Minibinder substitutions against a Burkholderiales acyltransferase

The target was a phospholipid/glycerol acyltransferase domain-containing protein from Burkholderiales, and the sequence used may be one domain of it. The site was a helical surface near its N-terminus, rich in aromatic and aliphatic side chains, which a 63-residue minibinder met with two helices. All structures and effects reported here came from computational prediction, and none was measured.

Target sequence: MQHVYAYPPTMLLKYLRLIHAFGHAFWILWIKFPKLSKERKLQAIKDWSQKTLNIIGIQVVHEAIPPPTENINIPRLLVANHVSWVDALIIQTIQPSIFIAKSEVRSWPIVGSIAKACGVVFVDRGSPSSARRMVDDVSSALHHGYCVAGFPEGTSSEGHVVSLFHANLFEAAINHNIQVQPLAIRYTNPQTGALCLKAAFIGDIGFVQSLHQVMASSGIHAKVHVGTTLSPEGHSRRTLAHLSHKSVSSQLELLSA

Starting binder sequence: GRRRRRDDERIRLLLELLGVGAMFFAVAARAYYTGDDELRKIAEKLFKKFDELFYRFLEDFSR

This is the structural model for those sequences.
């Protein structure tokens, strides 16, 4: 016997809102984007990311420090610690950016099409030729006035500590004298303030299972700290990666207080 | 009674919403990859209907 109420009303409504949001995304990407200016495309990405965060129950909370007032329209390389697929949505609400993602994301149903239409730079793990193409694609995006965002840890974690940063991403910043902007992201339970693992995209969890787990929660705060930019001048890609790692780690400690 | 009739109407509306959504996705994808302007016009009409059905369902569900 089938029941009309297989899911609680709020879960069904959340899934329907998400389906509608995806329909709206494809309407924009496949029908409208060819006619939109760069500025309107970036604004559409920001708006959609915020709508999606609202639907799935993630509230972005900016810690005390006001956003930087200079260089808002200047291309930057944004780097952050990596906890979840949600991280990309959060960053898109702060500074719409071209993302760097693992090549397997290209084949994900729906998500791969959205990522490709948004200009995501795909990289194969452990392939030197893929890494060189990634640096070239990132360089091209920066040259054309886009911000680029990536997760130089290379994989996600629970968010307690920041793993070492791979240096290859920073080569584009060195080659083009592009400022690096470190960010830290920490997911917390709104009621207790404690670290929340429900958004963590680690281990064997699949995307759909992770999405359901996030939506089924009673709400999650994504605490964000936007760091001061780092100049590439005078640095190798390795020293710039080290400085960026130190900055993200320090910011994560501030978010943990 | 009235609850069963309302539930049947909700299920019918939901199925229509999902069906139109599926048609929109298929036609919009083909319009995008082929560049066919007639398919694009059909996709626009399908999205408007999809959007209308979504808000009708949302309003009915909230009662």
């Amino acid at each position: 016997m089938q029941h009309v109420y297989a899911y609680p009303p709020t879960m069904l409504l959340k899934y329907l809102r998400l389906i509608h949001a995806f329909g709206h995304a494809f309407w924009i990407l496949w029908i409208k984007f060819p006619k939109l200016s760069k500025e309107r495309k970036l604004q559409a990405i920001k708006d959609w990311s915020q709508k999606t965060l609202n639907i799935i129950g993630i509230q972005v909370v900016h810690e005390a420090i006001p956003p930087p007032t200079e260089n808002i329209n200047i291309p930057r390389l944004l780097v952050a610690n990596h906890v979840s697929w949600v991280d990309a949505l959060i960053i898109q609400t702060i500074q719409p950016s071209i993302f760097i993602a693992k090549s397997e994301v290209r084949s994900w149903p729906i998500v791969g099409s959205i990522a490709k239409a948004c200009g995501v730079v795909f990289v194969d793990r452990g392939s030197p030729s893929s890494a060189r193409r990634m640096v070239d694609d990132v360089s091209s995006a920066l040259h054309h006035g886009y911000c680029v965002a990536g997760f130089p840890e290379g994989t996600s974690s629970e968010g307690h500590v920041v793993s070492l940063f791979h240096a290859n991403l920073f080569e584009a910043a060195i080659n083009h004298n592009i400022q690096v902007q470190p960010l830290a992201i920490r997911y917390t339970n709104p009621q207790t303030g404690a670290l929340c693992l429900k958004a963590a995209f680690i281990g064997d969890i699949g995307f759909v299972q992770s999405l359901h787990q996030v939506m089924a929660s009673s709400g999650i705060h994504a605490k964000v700290h936007v760091g001061t930019t780092l100049s590439p001048e005078g640095h190798s890609r390795r020293t710039l990666a080290h400085l960026s790692h130190k900055s993200v780690s320090s910011q994560l400690e501030l978010l943990s207080a | 009674g009235r609850r069963r009739r309302r539930d049947d109407e909700r299920i019918r509306l939901l199925l229509e919403l999902l069906g139109v959504g599926a048609m929109f996705f298929a036609v919009a994808a083909r319009a995008y990859y082929t560049g066919d302007d007639e398919l694009r016009k059909i996709a626009e009409k399908l999205f408007k209907k999809f959007d209308e059905l979504f808000y009708r369902f949302l309003e009915d569900f909230s009662r």

In the starting model, binder helix 1 placed L14 against target L16, and F24, F25, A29 and Y32 along target G23, F26, W27 and W30. On binder helix 2, R40, A43 and E44 gathered around target I31. Binder F47, F50, F54, Y55, F57 and F61 followed the target from W27 back to P9, and binder D51 hydrogen-bonded to target H20.

When L18E was made in binder helix 1, predicted recognition of the target deteriorated sharply. The leucine had only grazed target I19, yet the mutant could not be placed on the target with confidence. A likely reason was the cost of bringing a carboxylate, which prefers water, up to a hydrophobic surface.

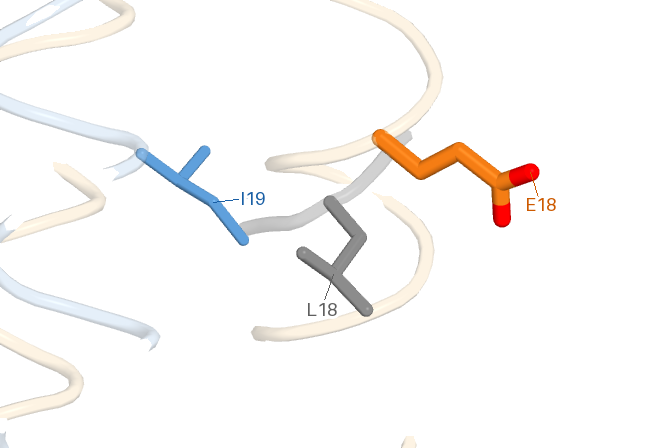
Binder L18E beside target I19, with the old side chain in gray, the new one in orange and the target in blue. These views use one predicted model apiece and draw its polar contacts as dashes; only those that persist from model to model count as bonds in the text.

With R40T in helix 2, the modelled binder appeared to bind far less tightly than the starting design. The arginine had rested against target I31, and no reliable pose emerged with threonine. A short, beta-branched side chain may have lacked the reach of arginine, and it is also less comfortable in a helix.

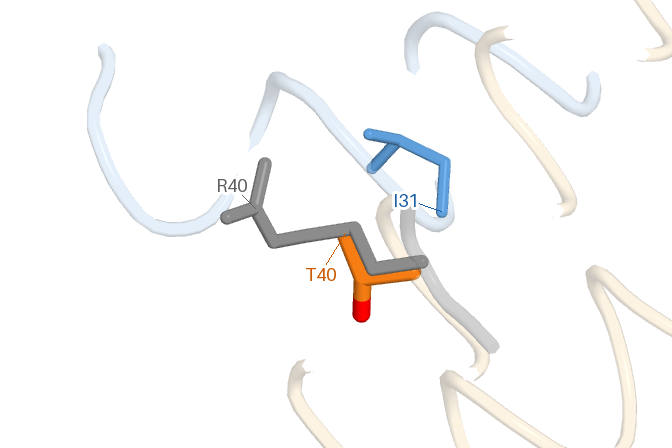
Binder R40T beside target I31.

The mutant combining Y32L in helix 1 with R40Y in helix 2 was predicted to bind much less strongly than the starting design. Binder Y32 had lain against target W30 and binder R40 against target I31, so both substitutions altered the same end of the interface. The resulting pose was too uncertain to read, and the loss could not be assigned to either one.

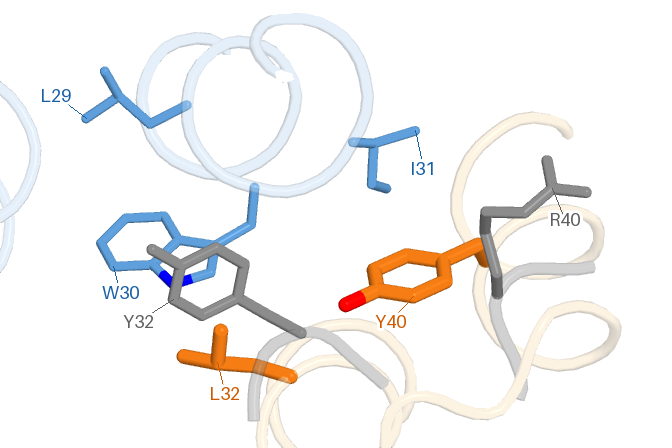
Binder Y32L and R40Y with target L29, W30 and I31.

As for the L17A mutant in helix 1, it bound the target better in the prediction. The leucine had just brushed target L16, whereas alanine made no consistent contact, and binder F24 also lost its packing against target G23. The contacts did not explain the gain, although alanine's strong preference for helices may have contributed. L17A was carried forward as the best design so far.

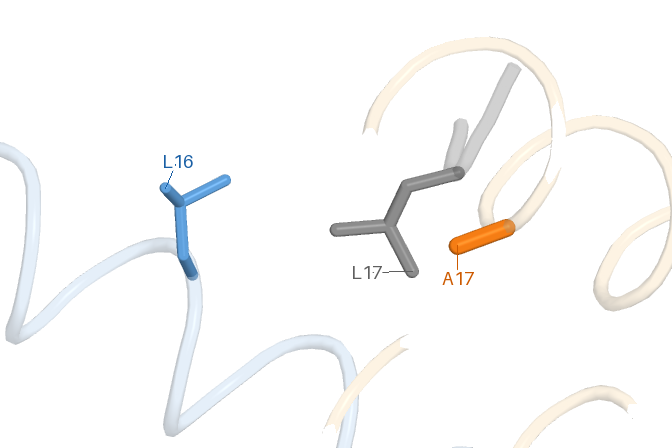
Binder L17A beside target L16.

R4E, near the start of helix 1, was evaluated next, and its predicted effect on binding was unfavorable relative to the best design so far. Neither side chain held a contact with the target. Farther along the binder, a hydrogen bond from E44 to target W27, present in the L17A design, disappeared. Any effect of the charge reversal was presumably indirect, and R4 was retained.

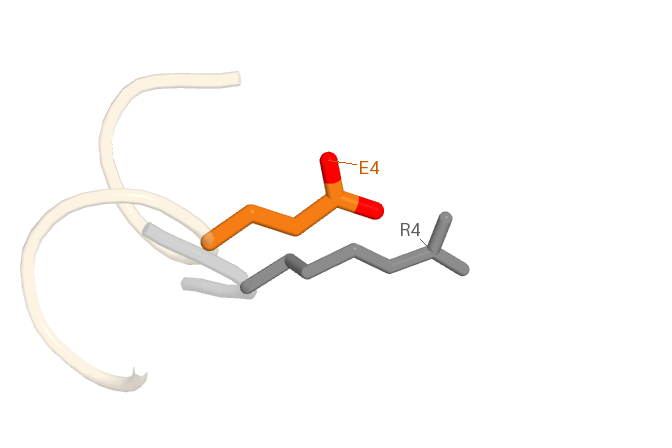
Binder R4E, with no target residue near enough to be drawn.

Once A29F was introduced into helix 1, computed recognition of the target fell steeply. The alanine had sat against target W30, and with phenylalanine the complex had no dependable arrangement. The methyl group probably fitted a space beside the indole that was too small for a benzyl side chain.

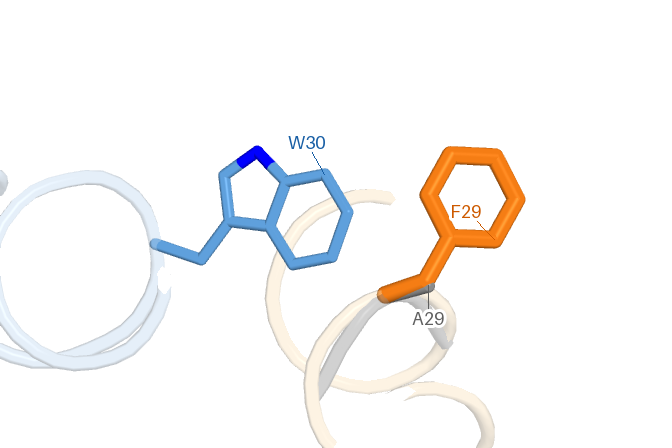
Binder A29F beside target W30.

With R40F, the binder was expected to hold the target far less tightly. In the best design so far, the arginine packed against target I31 and K35, despite sharing the lysine's positive charge. Phenylalanine removed that possible repulsion, but the mutant gave no trustworthy pose. This suggested that hydrophobic bulk could not stand in for a long, flexible side chain with a charged tip.

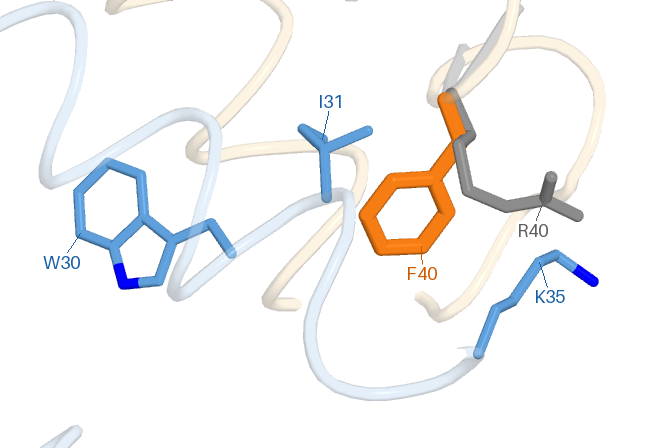
Binder R40F, laid onto the earlier design's pose, with target W30, I31 and K35.

The mutant carrying F25Y and Y32H, both in helix 1, was predicted to bind more strongly than the best design so far. Each new ring kept the old partners, with binder Y25 on target F26 and W30 and binder H32 on target W30. Binder F24 regained target G23, while binder E44 lost its hydrogen bond to target W27. More polar rings may have suited a partly exposed edge while preserving aromatic packing, but neither substitution was tested alone. Both were carried forward with L17A.

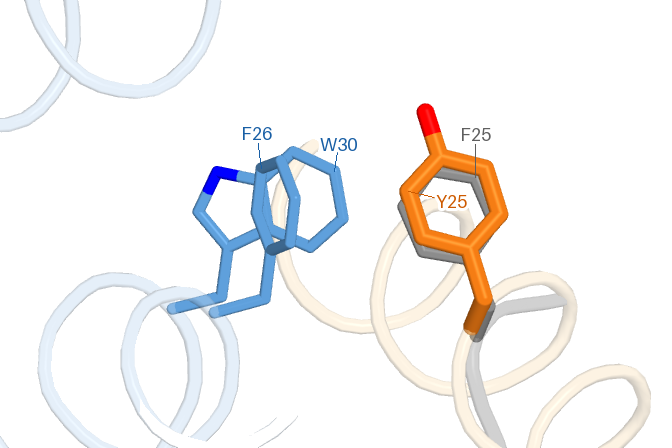
Binder F25Y with target F26 and W30.

As for A31M in helix 1, modelled binding was far worse. The alanine had made only glancing contact with target I31, and methionine touched target W30 and I31 just as lightly, while binder R40 gained packing against target K35. These small changes did not account for so large a loss. The longer side chain may have crowded this end of the binder.

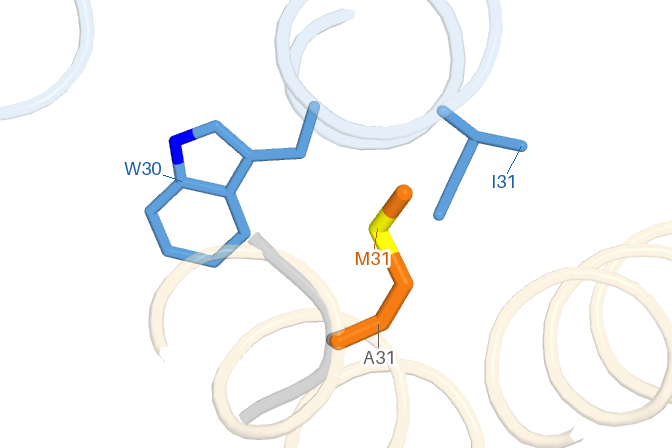
Binder A31M with target W30 and I31.

E44K and F54T were evaluated together in helix 2, and the predicted effect on binding was strongly unfavorable. Binder E44 had packed against target I31 and formed a salt bridge with target K35, while binder F54 had covered target L16, R17 and H20. The mutant could not be positioned reliably. Either placing like charges together or removing a broad aromatic contact could have been responsible.

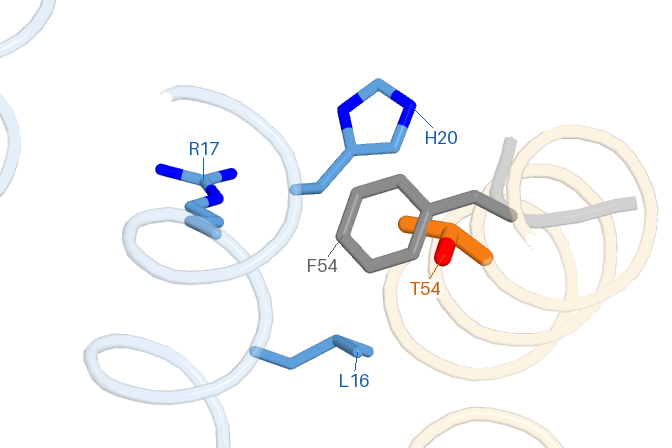
Binder F54T with target L16, R17 and H20.

When E44D was made in helix 2, predicted recognition of the target improved. The glutamate's packing on target I31 and salt bridge to target K35 gave way to a hydrogen bond from aspartate to target W27. Being one methylene shorter, aspartate may have held its carboxylate at a better distance from the indole NH, and an exposed salt bridge often contributes little. E44D joined the substitutions carried forward.

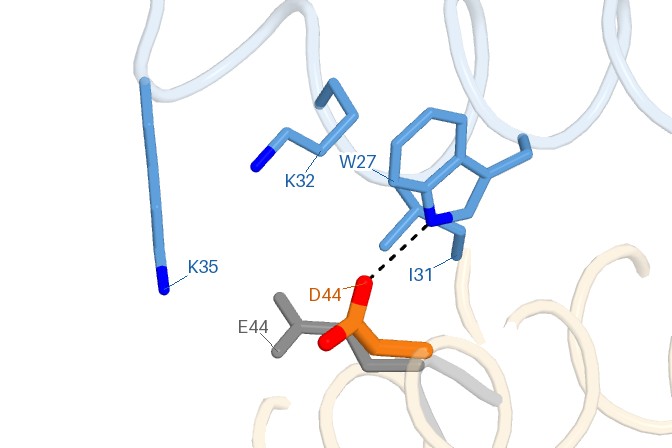
Binder E44D with target W27, I31, K32 and K35.

With R6K, early in helix 1, the modelled binder appeared to bind about as tightly as the best design so far. Neither residue engaged the target consistently, and the positive charge was preserved, which was in keeping with the lack of effect. The substitution was not kept.

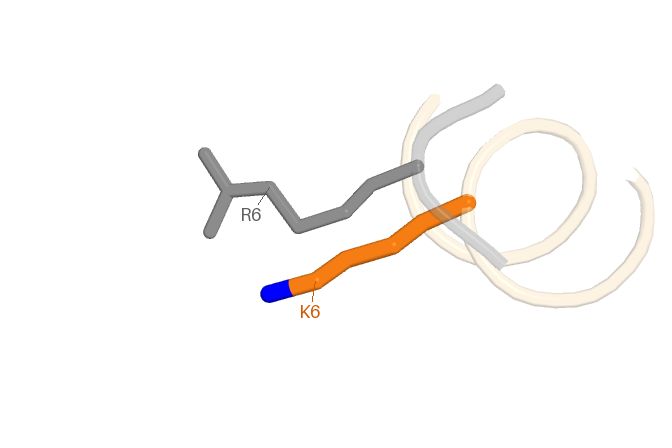
Binder R6K, with no target residue near enough to be drawn.

The Y55N mutant in helix 2 was computed to bind about as strongly as the best design so far. The tyrosine had leaned on target H20, and asparagine made no lasting contact. That packing seemed dispensable, perhaps because binder F50, D51 and F54 also engaged the same histidine. Y55 stayed in place.

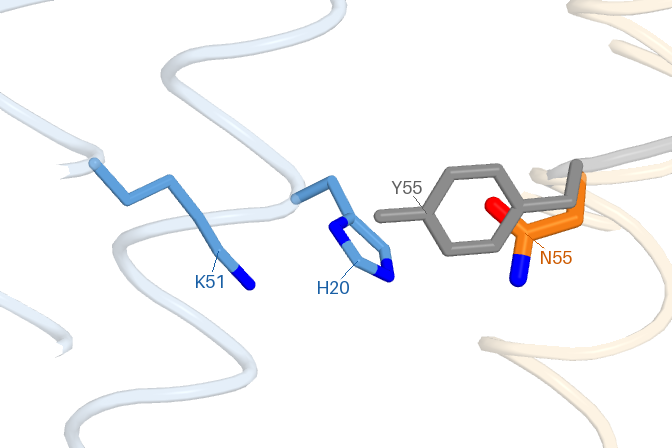
Binder Y55N with target H20 and K51.

As for A28I in helix 1, predicted binding was about the same. Alanine had packed against target I31, and isoleucine reached target W30 as well. Binder Y25 gained packing on target G23 and hydrogen bonds to the backbone of target I19 and G23. However, binder Y25 and A29 both lost target W30, and binder F24 lost target F26. The gains and losses may have cancelled, and A28 was retained.

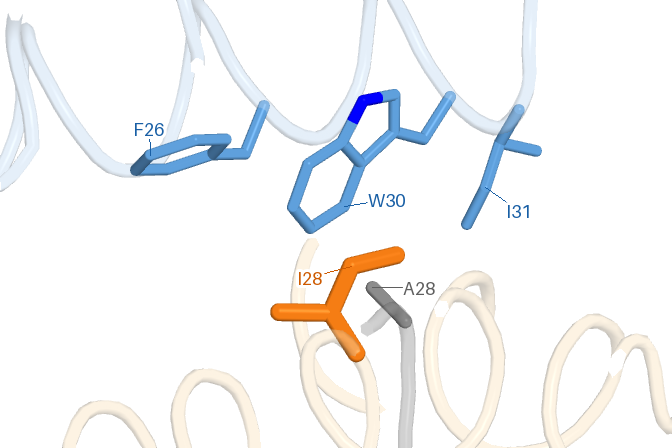
Binder A28I with target F26, W30 and I31.

R40P was evaluated next, and its computed effect on binding was highly unfavorable. In the best design so far, the arginine only skimmed target W30, I31 and P34, and proline kept just a light touch on I31. Binder Y25 left target W30 for the backbone of I19 and G23, as it had without penalty in the A28I mutant. A likelier cause was that proline, rigid and lacking a backbone NH, disturbed helix 2 while also removing the long charged side chain.

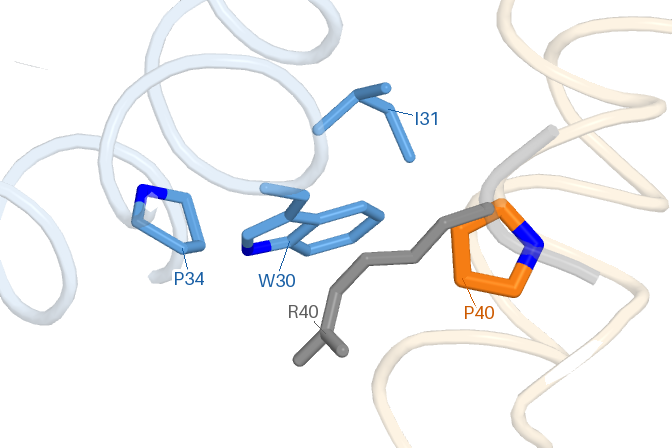
Binder R40P with target W30, I31 and P34.

When D7Q was made in helix 1, predicted recognition of the target continued essentially unaltered. Neither aspartate nor glutamine had a steady partner on the target, so the negative charge here seemed to matter little. The substitution was not carried forward.

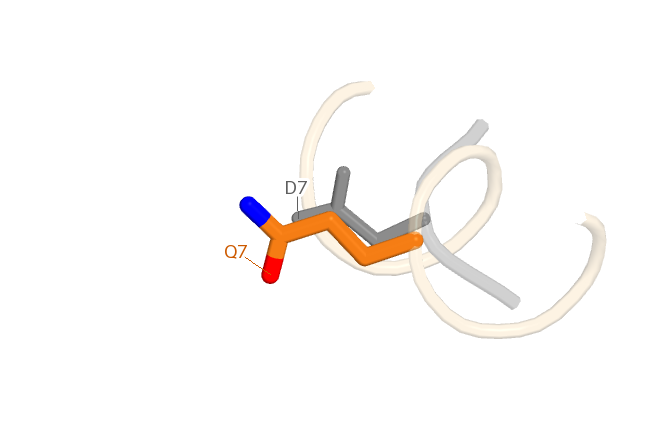
Binder D7Q, with no target residue near enough to be drawn.

With R40K and D51N, both in helix 2, the binder was predicted to bind less tightly than the best design so far. Lysine packed against target I31, which arginine had only brushed, and asparagine kept the hydrogen bond to target H20. Binder Y25 again traded target W30 for I19 and G23, and binder A28 lost target I31. Losing the guanidinium group or neutralizing the histidine's partner could each have carried a cost, but the two effects were not separated.

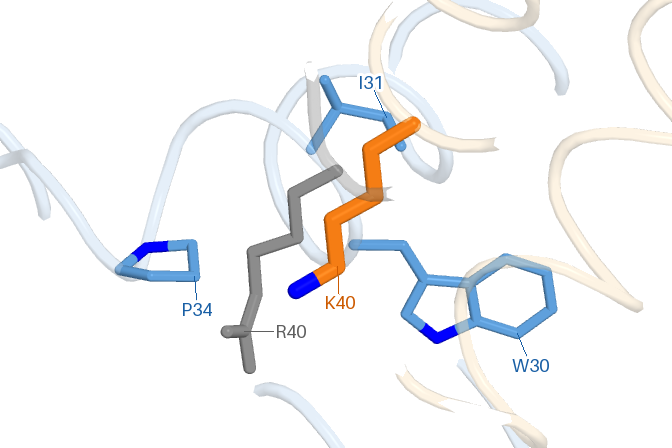
Binder R40K with target W30, I31 and P34.

The best design overall carried L17A, F25Y, Y32H and E44D. Its predicted binding was far better than that of the starting design, and its interface was modelled with confidence.

Final binder sequence: GRRRRRDDERIRLLLEALGVGAMFYAVAARAHYTGDDELRKIADKLFKKFDELFYRFLEDFSR

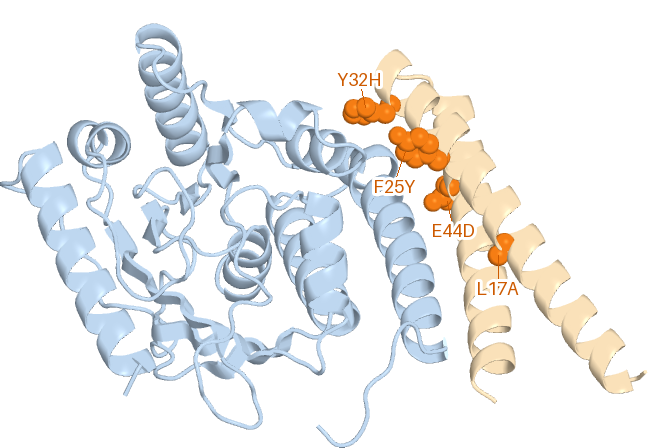
The whole final complex, with the target in pale blue, the binder in pale orange and the side chains that differ from the start as orange spheres.

Overall, the predictions favored a binder that laid aromatic and aliphatic side chains along the target's helical surface. Binder F24 and F47 covered target G23 and W27, binder F50 and F54 met target H20, and binder L14, F57, L58 and F61 covered the stretch from target L13 to R17. Most of these were never varied, so their importance was inferred from contacts. Around target W30, the favored arrangement was the pair of polar rings at binder positions 25 and 32, with alanines at 29 and 31. Aspartates at binder positions 44 and 51 supplied hydrogen bonds to target W27 and H20, respectively, and alanine was preferred to leucine at binder position 17.

The predictions also favored keeping arginine at binder position 40, since every mutant that replaced it, alone or in a pair, fared worse. They argued against glutamate at binder positions 4 and 18, bulk at 29 or 31, and lysine at 44 combined with threonine at 54. Binder positions 6, 7, 28 and 55 tolerated the substitutions tried, with no predicted gain.